The target was a bacterial DUF433 domain-containing protein with the sequence: MTSTVTYPHIEKVSGEPAKLQRIPRVLVAQIVMDYLAYGWSVEEICRQHPYLKLSEAHAAMTYYFEHQQEINQEIRTEWEQAEQAKSQLLRSPFFVRIQAKGLR

The starting design was an 89-residue minibinder with the sequence: VRRRAALIFMRAFLRREAELSAEPGMTDEQIDARLFEEQSELYRELLPEAADRAIARARRMPLREGLLYLIEDFLNRATAEIPPEEELQ

A model of the two together, with the target as the first chain:
Amino acid sequence: MTSTVTYPHIEKVSGEPAKLQRIPRVLVAQIVMDYLAYGWSVEEICRQHPYLKLSEAHAAMTYYFEHQQEINQEIRTEWEQAEQAKSQLLRSPFFVRIQAKGLR
Amino acid sequence: VRRRAALIFMRAFLRREAELSAEPGMTDEQIDARLFEEQSELYRELLPEAADRAIARARRMPLREGLLYLIEDFLNRATAEIPPEEELQ
Repeated sequence: MTSTVTYPHIEKVSGEPAKLQRIPRVLVAQIVMDYLAYGWSVEEICRQHPYLKLSEAHAAMTYYFEHQQEINQEIRTEWEQAEQAKSQLLRSPFFVRIQAKGLR
Repeated sequence: VRRRAALIFMRAFLRREAELSAEPGMTDEQIDARLFEEQSELYRELLPEAADRAIARARRMPLREGLLYLIEDFLNRATAEIPPEEELQ
């Protein structure tokens, strides 16, 4: 039986990142990264991401403060995946051509 | 929020470059032009608030420089530093 998140607007299925119910491509970890990295209030997060509802951003922060170790691990995983993709990008044919011309 | 957008953006570029490079008769300039248009559309989908300005500026540059600018501008906007370890513990 899948675990149903009791938090408004949040869906958490075991083995998957916590996410918004309305827009499942938006992860709780992603909202939290804006808070941690920039010190943005929920209101500022929603100003920077107008597709978010204020209630959703508050729900994400509520979930985070009650599940900090889980969300911190999800943040680390996202960062690792992004760094791997960036490394692959820098070795791609386009970027190799840029390095050969000295544009970077 | 923006870090997943960066991952999506980079993976799309890598996949499309590989596919276009495999097509017979495609020059580097033709490939870069296709990537510019496709990554511009993806930019609009992922970071709509910044896209029009970034794309317009990139179009005023030579194609290769414009594509590089577009990619760097997107990634700079879409990435954030990992919070200090003490905040994660």

The site was mostly helical. At one end, the binder's first residues lay against target Gln30, Asp34, His49 and Trp79. Binder helix 1 then ran along target Ala82 to Leu89. At the other end, binder helices 1, 2 and 4 gathered around target Phe94, in a region that mixed the nonpolar Phe95 and Ile98 with the basic Arg97 and Lys101. All structures and binding outcomes described here were predicted, not measured.

Each candidate was compared with the reference, meaning the best design up to that point.

## Candidate 1: Leu67Gly

Leu67, in binder helix 4, rested against target Phe94. With glycine in its place, predicted affinity decreased, and the starting design remained the reference. The complex could no longer be modelled with confidence. Glycine offers no side chain to cover an aromatic ring and tends to loosen helices, and either effect may have contributed.

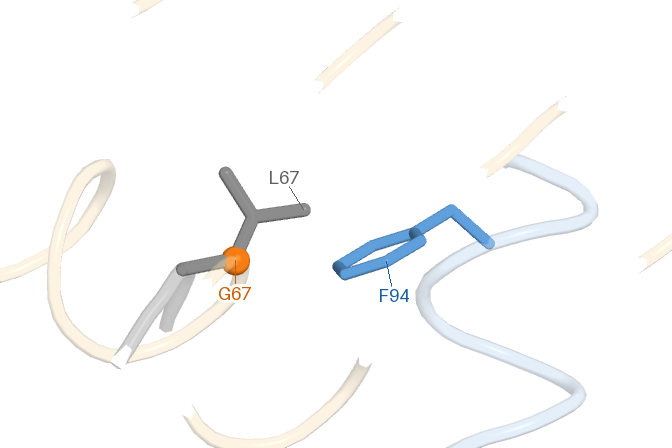
Leu67Gly beside target Phe94, with the old side chain in gray, the new residue in orange and the target in blue. Dashes in these pictures mark polar contacts in a single prediction; a bond that most other predictions lack is treated as absent in the text.

## Candidate 2: Arg64Glu

Arg64, also in binder helix 4, touched target Phe94 and Ile98 and lay near Arg97. The glutamate variant ranked higher and became the reference. Glu64 formed salt bridges with target Arg97 and Lys101 while lying against Ile98. The gain probably came from turning repulsion between positive charges into attraction.

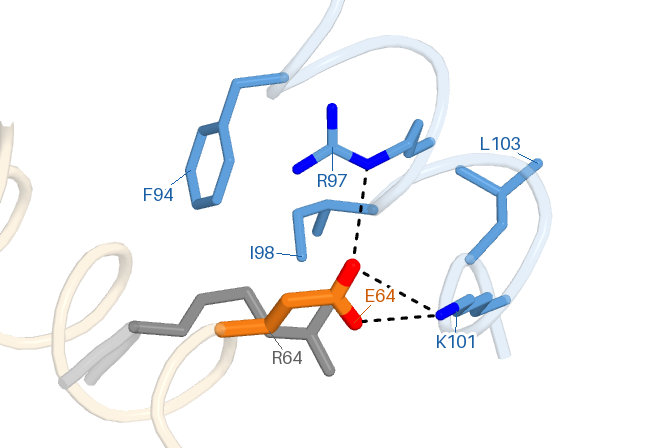
Arg64Glu among target Phe94, Arg97, Ile98 and Lys101.

## Candidate 3: Val1Met and Leu88Ala

These mutations fell in the binder's terminal loops. Val1 touched target Gln30 and His49, while Leu88 touched target Ile75 and hydrogen-bonded through its backbone to Asn72. The ranking hardly moved, and neither mutation was kept. Met1 additionally reached target Val26, Ile31, Tyr51 and Leu52, but Ala88 made no lasting contact, and binder Glu81 came near the similarly charged target Asp34. Gains and losses may have cancelled.

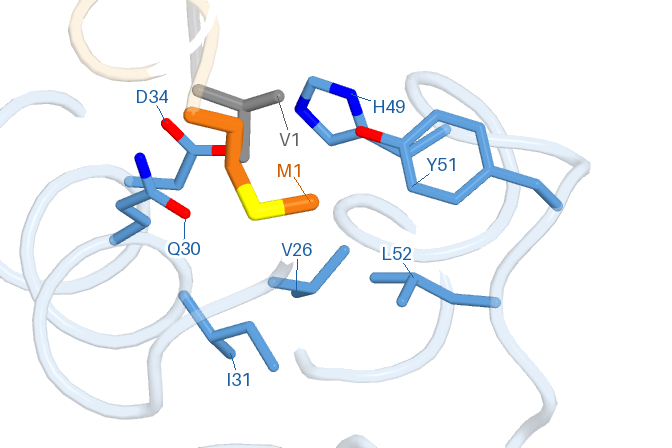
Val1Met with target Val26, Gln30, Ile31, His49, Tyr51 and Leu52.

## Candidate 4: Val1Leu and Arg4Asn

Binder Val1 met target Gln30 and His49, and Arg4 in helix 1 met Gln30 and paired with target Glu78. Predicted affinity stayed about level, so the reference stood. Leu1 added backbone hydrogen bonds to target Gln30 and Asp34. Asn4 traded the salt bridge for a hydrogen bond to Gln30, and binder Glu64 left target Ile98, in what was apparently an even exchange.

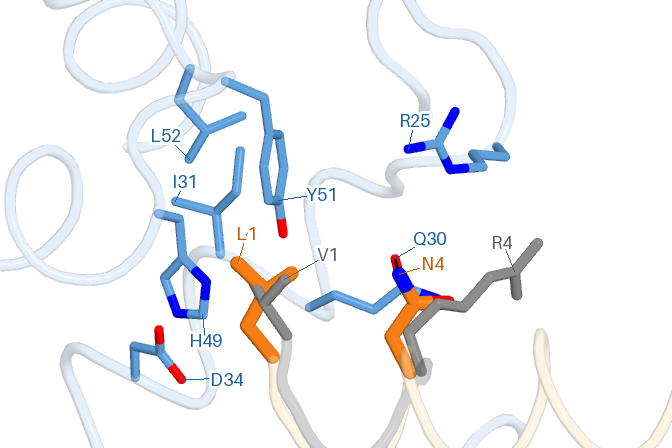
Val1Leu and Arg4Asn near target Gln30, Asp34 and His49.

## Candidate 5: Arg2Trp and Gln89His

Neither Arg2 nor Gln89, both in binder loops, had a persistent partner on the target. The candidate matched the reference in silico and was set aside. Trp2 lay across target Gln30, Ile31, Asp34 and His49, while binder Val1 lost His49 and His89 stayed free. Covering more of this patch seemed to be worth little.

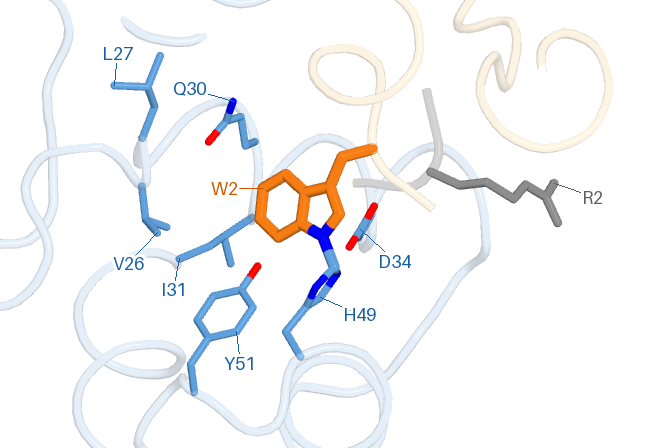
Arg2Trp with target Gln30, Ile31, Asp34 and His49.

## Candidate 6: Phe13Val and Pro84Val

Phe13 in binder helix 1 contacted target Leu89 and Phe94, whereas the loop residue Pro84 had no regular contact. With valine at both positions the design ranked about the same and was not adopted. Val13 reached only Leu89, and Val84 remained unengaged. Binder Glu64 lost target Ile98, but Glu17 settled against Phe94, perhaps compensating for the missing ring.

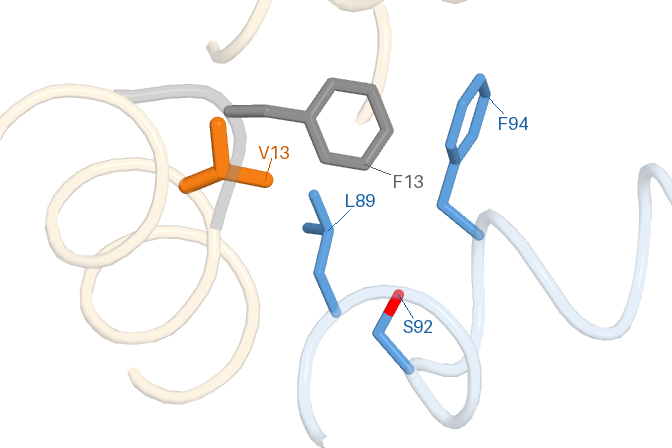
Phe13Val beside target Leu89, Ser92 and Phe94.

## Candidate 7: Leu7Thr and Leu88Ala

Leu7 in binder helix 1 leaned on target Gln81, and Leu88 engaged target Asn72 and Ile75. No clear change in predicted affinity followed, and both leucines were retained. Thr7 only grazed target Gln81 and Ala82, and Ala88 had no stable partner, suggesting that the lost contacts had contributed little.

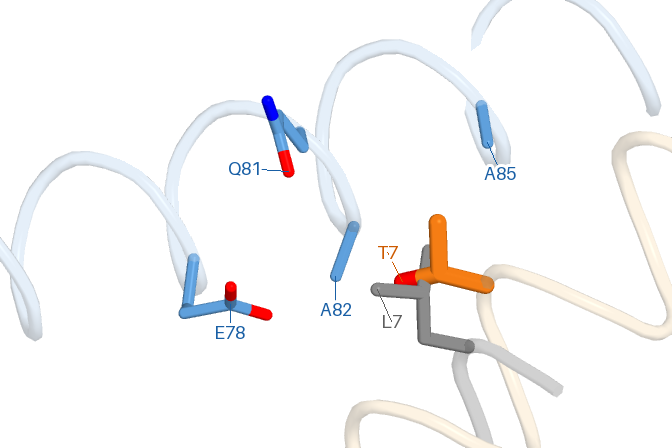
Leu7Thr facing target Glu78, Gln81, Ala82 and Ala85.

## Candidate 8: Asp28Tyr and Leu68Tyr

Asp28 in binder helix 2 formed a salt bridge with target Arg97, and Leu68 in helix 4 sat among target Phe94, Phe95 and Ile98. The double mutant ranked alongside the reference without replacing it. Tyr28 still touched Arg97, though without the charge pairing, and Tyr68 kept the nonpolar contacts and reached target Arg104. The patch evidently had room for a larger side chain.

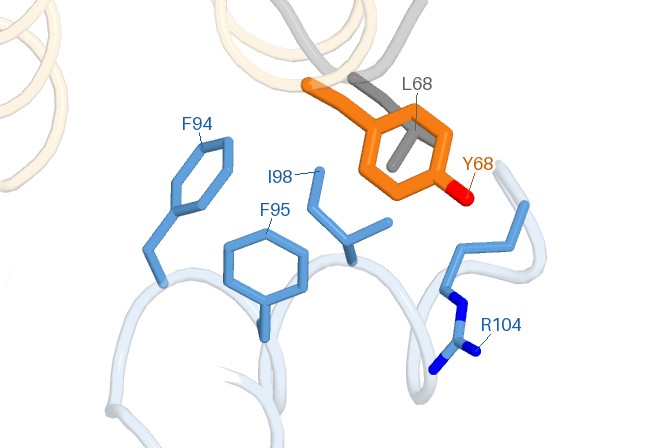
Leu68Tyr among target Phe94, Phe95, Ile98 and Arg104.

## Candidate 9: Glu17Asp and Glu64Phe

Glu17 in binder helix 1 touched target Pro93 and hydrogen-bonded to Ser92 and the backbone of Phe94. Binder Glu64 bridged target Arg97 and Lys101. This candidate badly underperformed in silico and was dropped. No reliable binding arrangement emerged. Aspartate may have been too short for the hydrogen bonds, and phenylalanine cannot form salt bridges, but the two effects could not be separated.

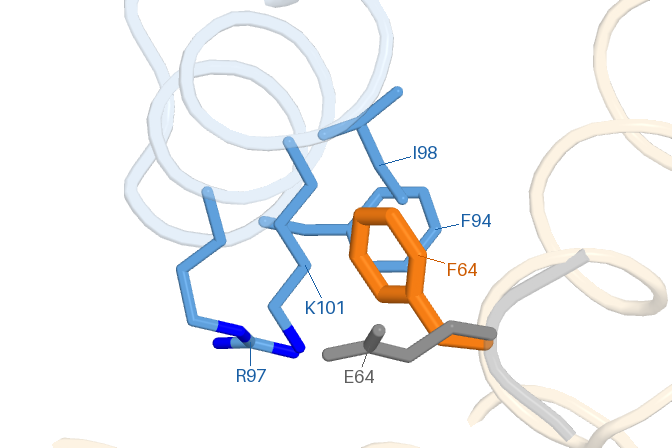
Glu64Phe, superimposed on the reference pose, with target Phe94, Arg97, Ile98 and Lys101.

## Candidate 10: Leu7Thr

Here binder Leu7, which touched target Gln81, was mutated alone. Predicted affinity was essentially unchanged, as was the reference. Thr7 again made only glancing contact with target Gln81 and Ala82, so in this setting the position seemed indifferent to the swap.

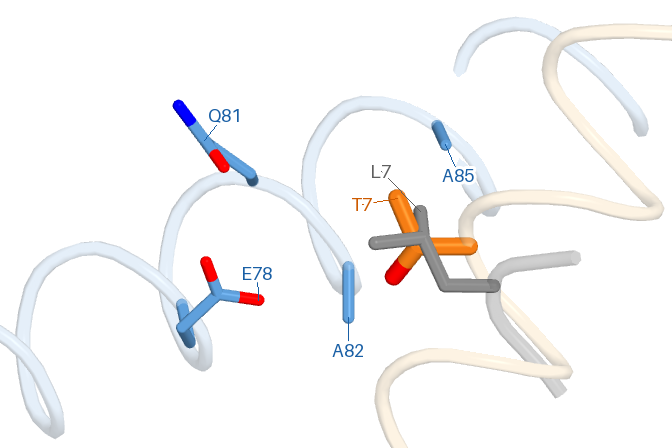
Leu7Thr next to target Gln81 and Ala82.

## Candidate 11: Arg2Met and Asp28Leu

Binder Arg2 had no consistent contact, while Asp28 was paired with target Arg97. The candidate ranked level with the reference and was not carried forward. Met2 found no partner, and Leu28 lay against Arg97. Binder Val1 and Glu17 picked up target Tyr51 and Phe94, respectively. The Asp28 salt bridge again looked dispensable, possibly because binder Asp32 and Glu64 also served Arg97.

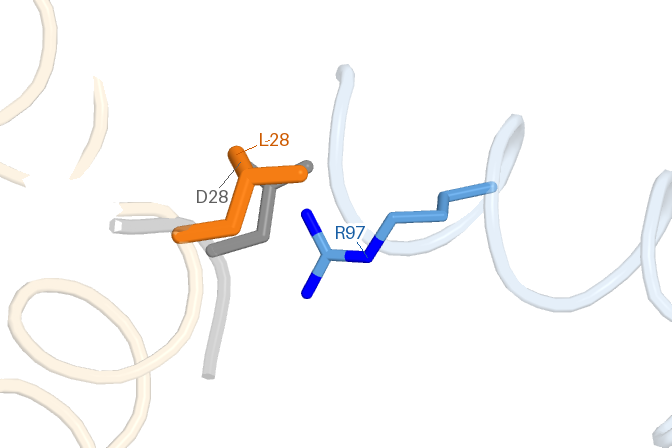
Asp28Leu beside target Arg97.

## Candidate 12: Glu17Leu and Asp32Met

Binder Glu17 hydrogen-bonded to target Ser92 and the Phe94 backbone, and Asp32 in helix 2 touched Phe94 and paired with target Arg97. Predicted affinity decreased sharply, leaving the reference in place. The binder's placement became uncertain, plausibly because nonpolar side chains could supply none of those polar bonds. Glu17 had also changed in candidate 9, which made it a suspect, although it was never mutated alone.

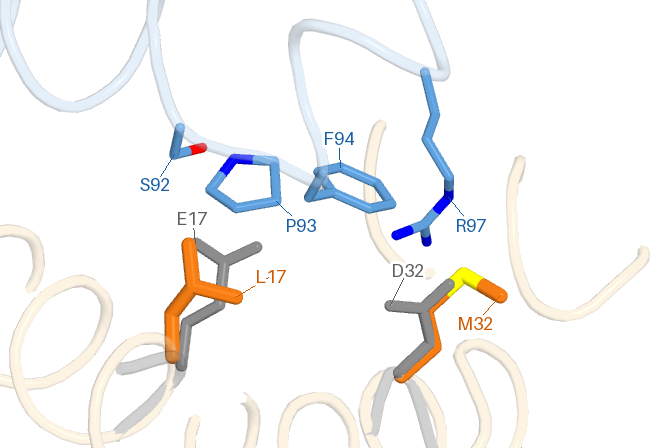
Glu17Leu and Asp32Met, superimposed on the reference pose, with target Ser92, Pro93, Phe94 and Arg97.

## Candidate 13: Glu85Gly and Leu88Glu

In the binder's tail, Glu85 brushed target Arg76 and Trp79, and Leu88 met target Asn72 and Ile75. The result in silico was a near tie, and the mutations were not kept. Neither new residue held on to the target, another sign that the tip of the tail mattered little.

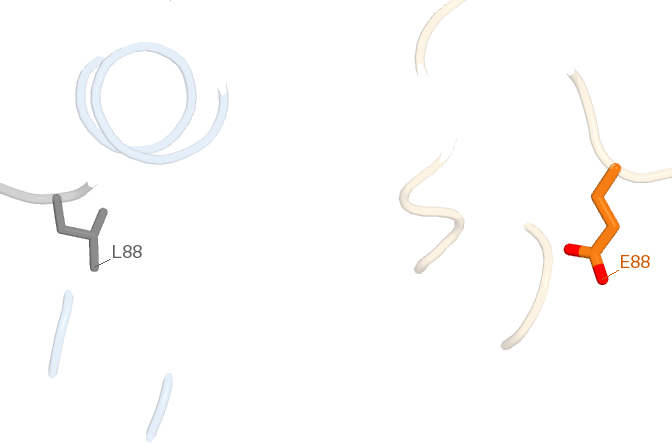
Leu88Glu, with the earlier binder overlaid on the new pose and no target residue near enough to show.

## Candidate 14: Arg2Asn and Arg3Pro

Binder Arg2 lacked a steady partner, and Arg3, at the start of helix 1, only skimmed target Met33, Tyr38 and Trp79. This candidate ranked far higher and became the reference.

Pro3 nestled against target Met33, Glu78 and Trp79, while Asn2 lightly touched Gln30. Binder Val1 moved from target Gln30 and His49 to Met33 and Trp79, and binder Thr79 also met that tryptophan. Asparagine often caps the beginning of a helix, and proline fits well immediately after it, so the pair may have shaped the terminus to fit this nonpolar surface.

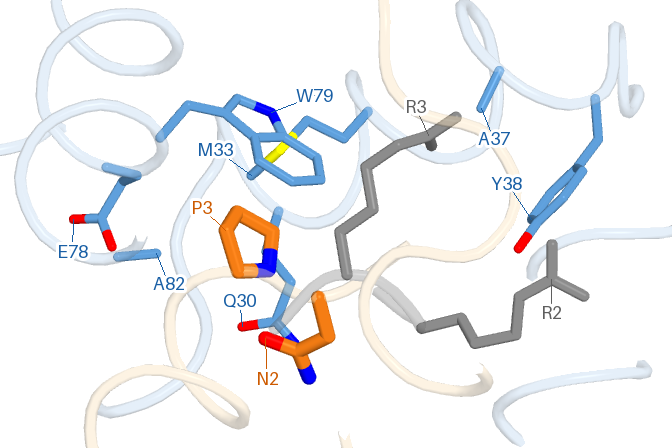
Arg2Asn and Arg3Pro with target Gln30, Met33, Tyr38, Glu78 and Trp79.

## Candidate 15: Asn2Ala

Binder Asn2, in light contact with target Gln30, was replaced by alanine. A large decrease in predicted affinity followed, and asparagine stayed. Ala2 had no lasting contact, binder Pro3 lost target Trp79, and Val1 retreated from target Met33 and Trp79 to Gln30. Proline was therefore not sufficient beside alanine. Asn2 probably acted by positioning its neighbours, as a helix cap would.

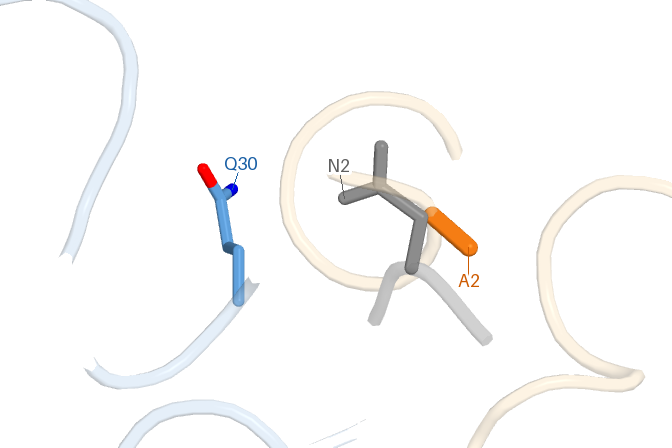
Asn2Ala beside target Gln30.

## Candidate 16: Leu7Thr

Binder Leu7 still rested on target Gln81, now in a design carrying Asn2 and Pro3. The threonine variant outperformed the reference in silico and replaced it. Thr7 kept the Gln81 contact and hydrogen-bonded to the backbone of target Ala82. In the tail, binder Leu88 gained a backbone hydrogen bond to target Asn72, and Glu85 approached target Glu80.

The same mutation had been neutral in candidate 10. The rearranged terminus had probably brought the hydroxyl within reach of its partner, since hydrogen bonds demand close geometry.

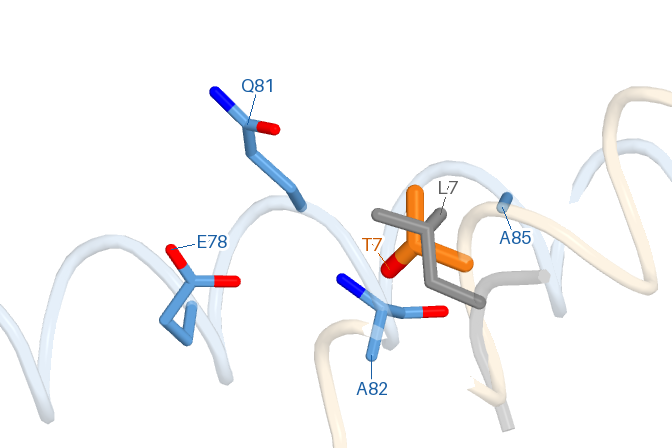
Leu7Thr with target Glu78, Gln81, Ala82 and Ala85.

## Candidate 17: Glu85Gln

Binder Glu85 touched target Arg76 and lay near the acidic target Glu80. Neutralizing it left the rank about the same, and the reference was retained. Gln85 made no persistent contact, binder Ile82 lost target Trp79, and Leu88 lost its bond to target Asn72. Any relief from repulsion may have been small or offset by these losses.

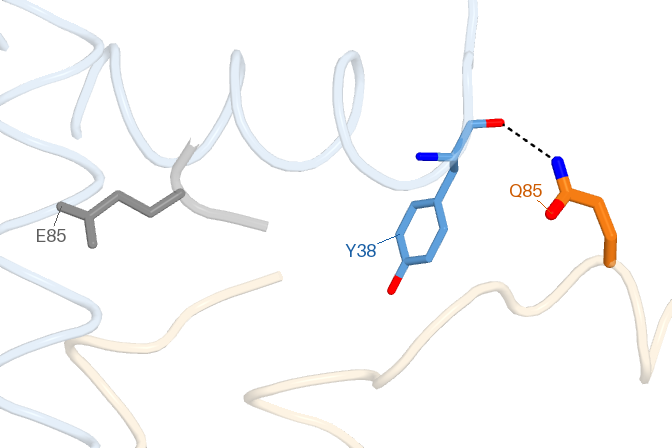
Glu85Gln and target Tyr38, with the earlier binder overlaid on the new pose.

## Candidate 18: Leu67Lys

Binder Leu67, lying against target Phe94, was changed to lysine. Predicted affinity held roughly steady, and leucine was kept. Lys67 still touched Phe94, despite bringing a positive charge near target Arg97. Its hydrocarbon stem could probably stand in for leucine and sustain the helix in a way that glycine could not.

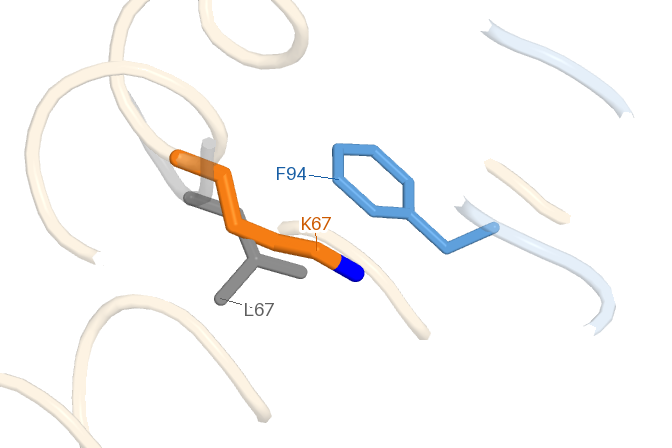
Leu67Lys beside target Phe94.

## Candidate 19: Glu64Asp and Ala80Gly

Binder Glu64 paired with target Arg97 and Lys101 and touched Ile98, while Ala80, in the loop after helix 4, grazed target Tyr38 and Trp79. Predicted affinity increased, and both mutations were adopted. Asp64 retained only the Lys101 salt bridge, and Gly80 just brushed Tyr38. Binder Glu85 was no longer close to target Glu80, and Leu88 lost its bond to target Asn72. These contacts did not readily explain the gain, and neither mutation could be credited alone.

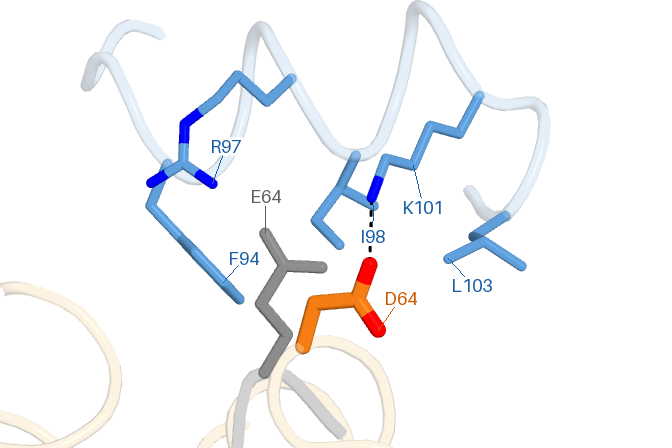
Glu64Asp among target Phe94, Arg97, Ile98 and Lys101.

## The best design and the target's preferences

Candidate 19 was the best overall, ranking far higher than the start with a confidently predicted interface. It carried Arg2Asn, Arg3Pro, Leu7Thr, Arg64Asp and Ala80Gly.

Its sequence was: VNPRAATIFMRAFLRREAELSAEPGMTDEQIDARLFEEQSELYRELLPEAADRAIARARRMPLDEGLLYLIEDFLNRATGEIPPEEELQ

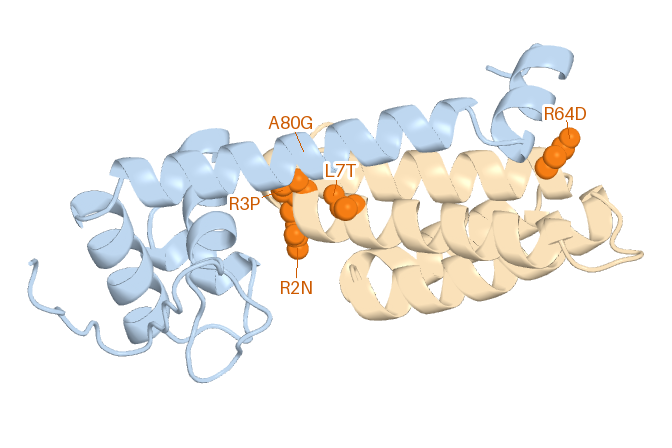
The final complex, with the target in pale blue, the binder in pale orange and side chains that differ from the start as orange spheres.

At the binder's amino terminus, the predictions favored compact nonpolar residues, Val1 and Pro3, against target Met33 and Trp79, with Asn2 apparently holding them in place. In that setting they preferred threonine at position 7, bonded to the backbone of target Ala82. Binder Met10 and Leu14 continued the interface toward target Leu89 but were never varied.

Around target Phe94 and Phe95, the favored designs supplied hydrocarbon surface from binder positions 67, 68 and 71. They also kept binder Glu17 at the Phe94 backbone, Asp32 at target Arg97, and an acidic residue at position 64 facing target Lys101.

The predictions argued against glycine at binder position 67, arginine at 64, alanine in place of Asn2, and changing Glu17 together with either Asp32 or Glu64. Extra bulk near target Gln30 and His49, and mutations in the binder's last six residues, brought no predicted benefit in the combinations tried.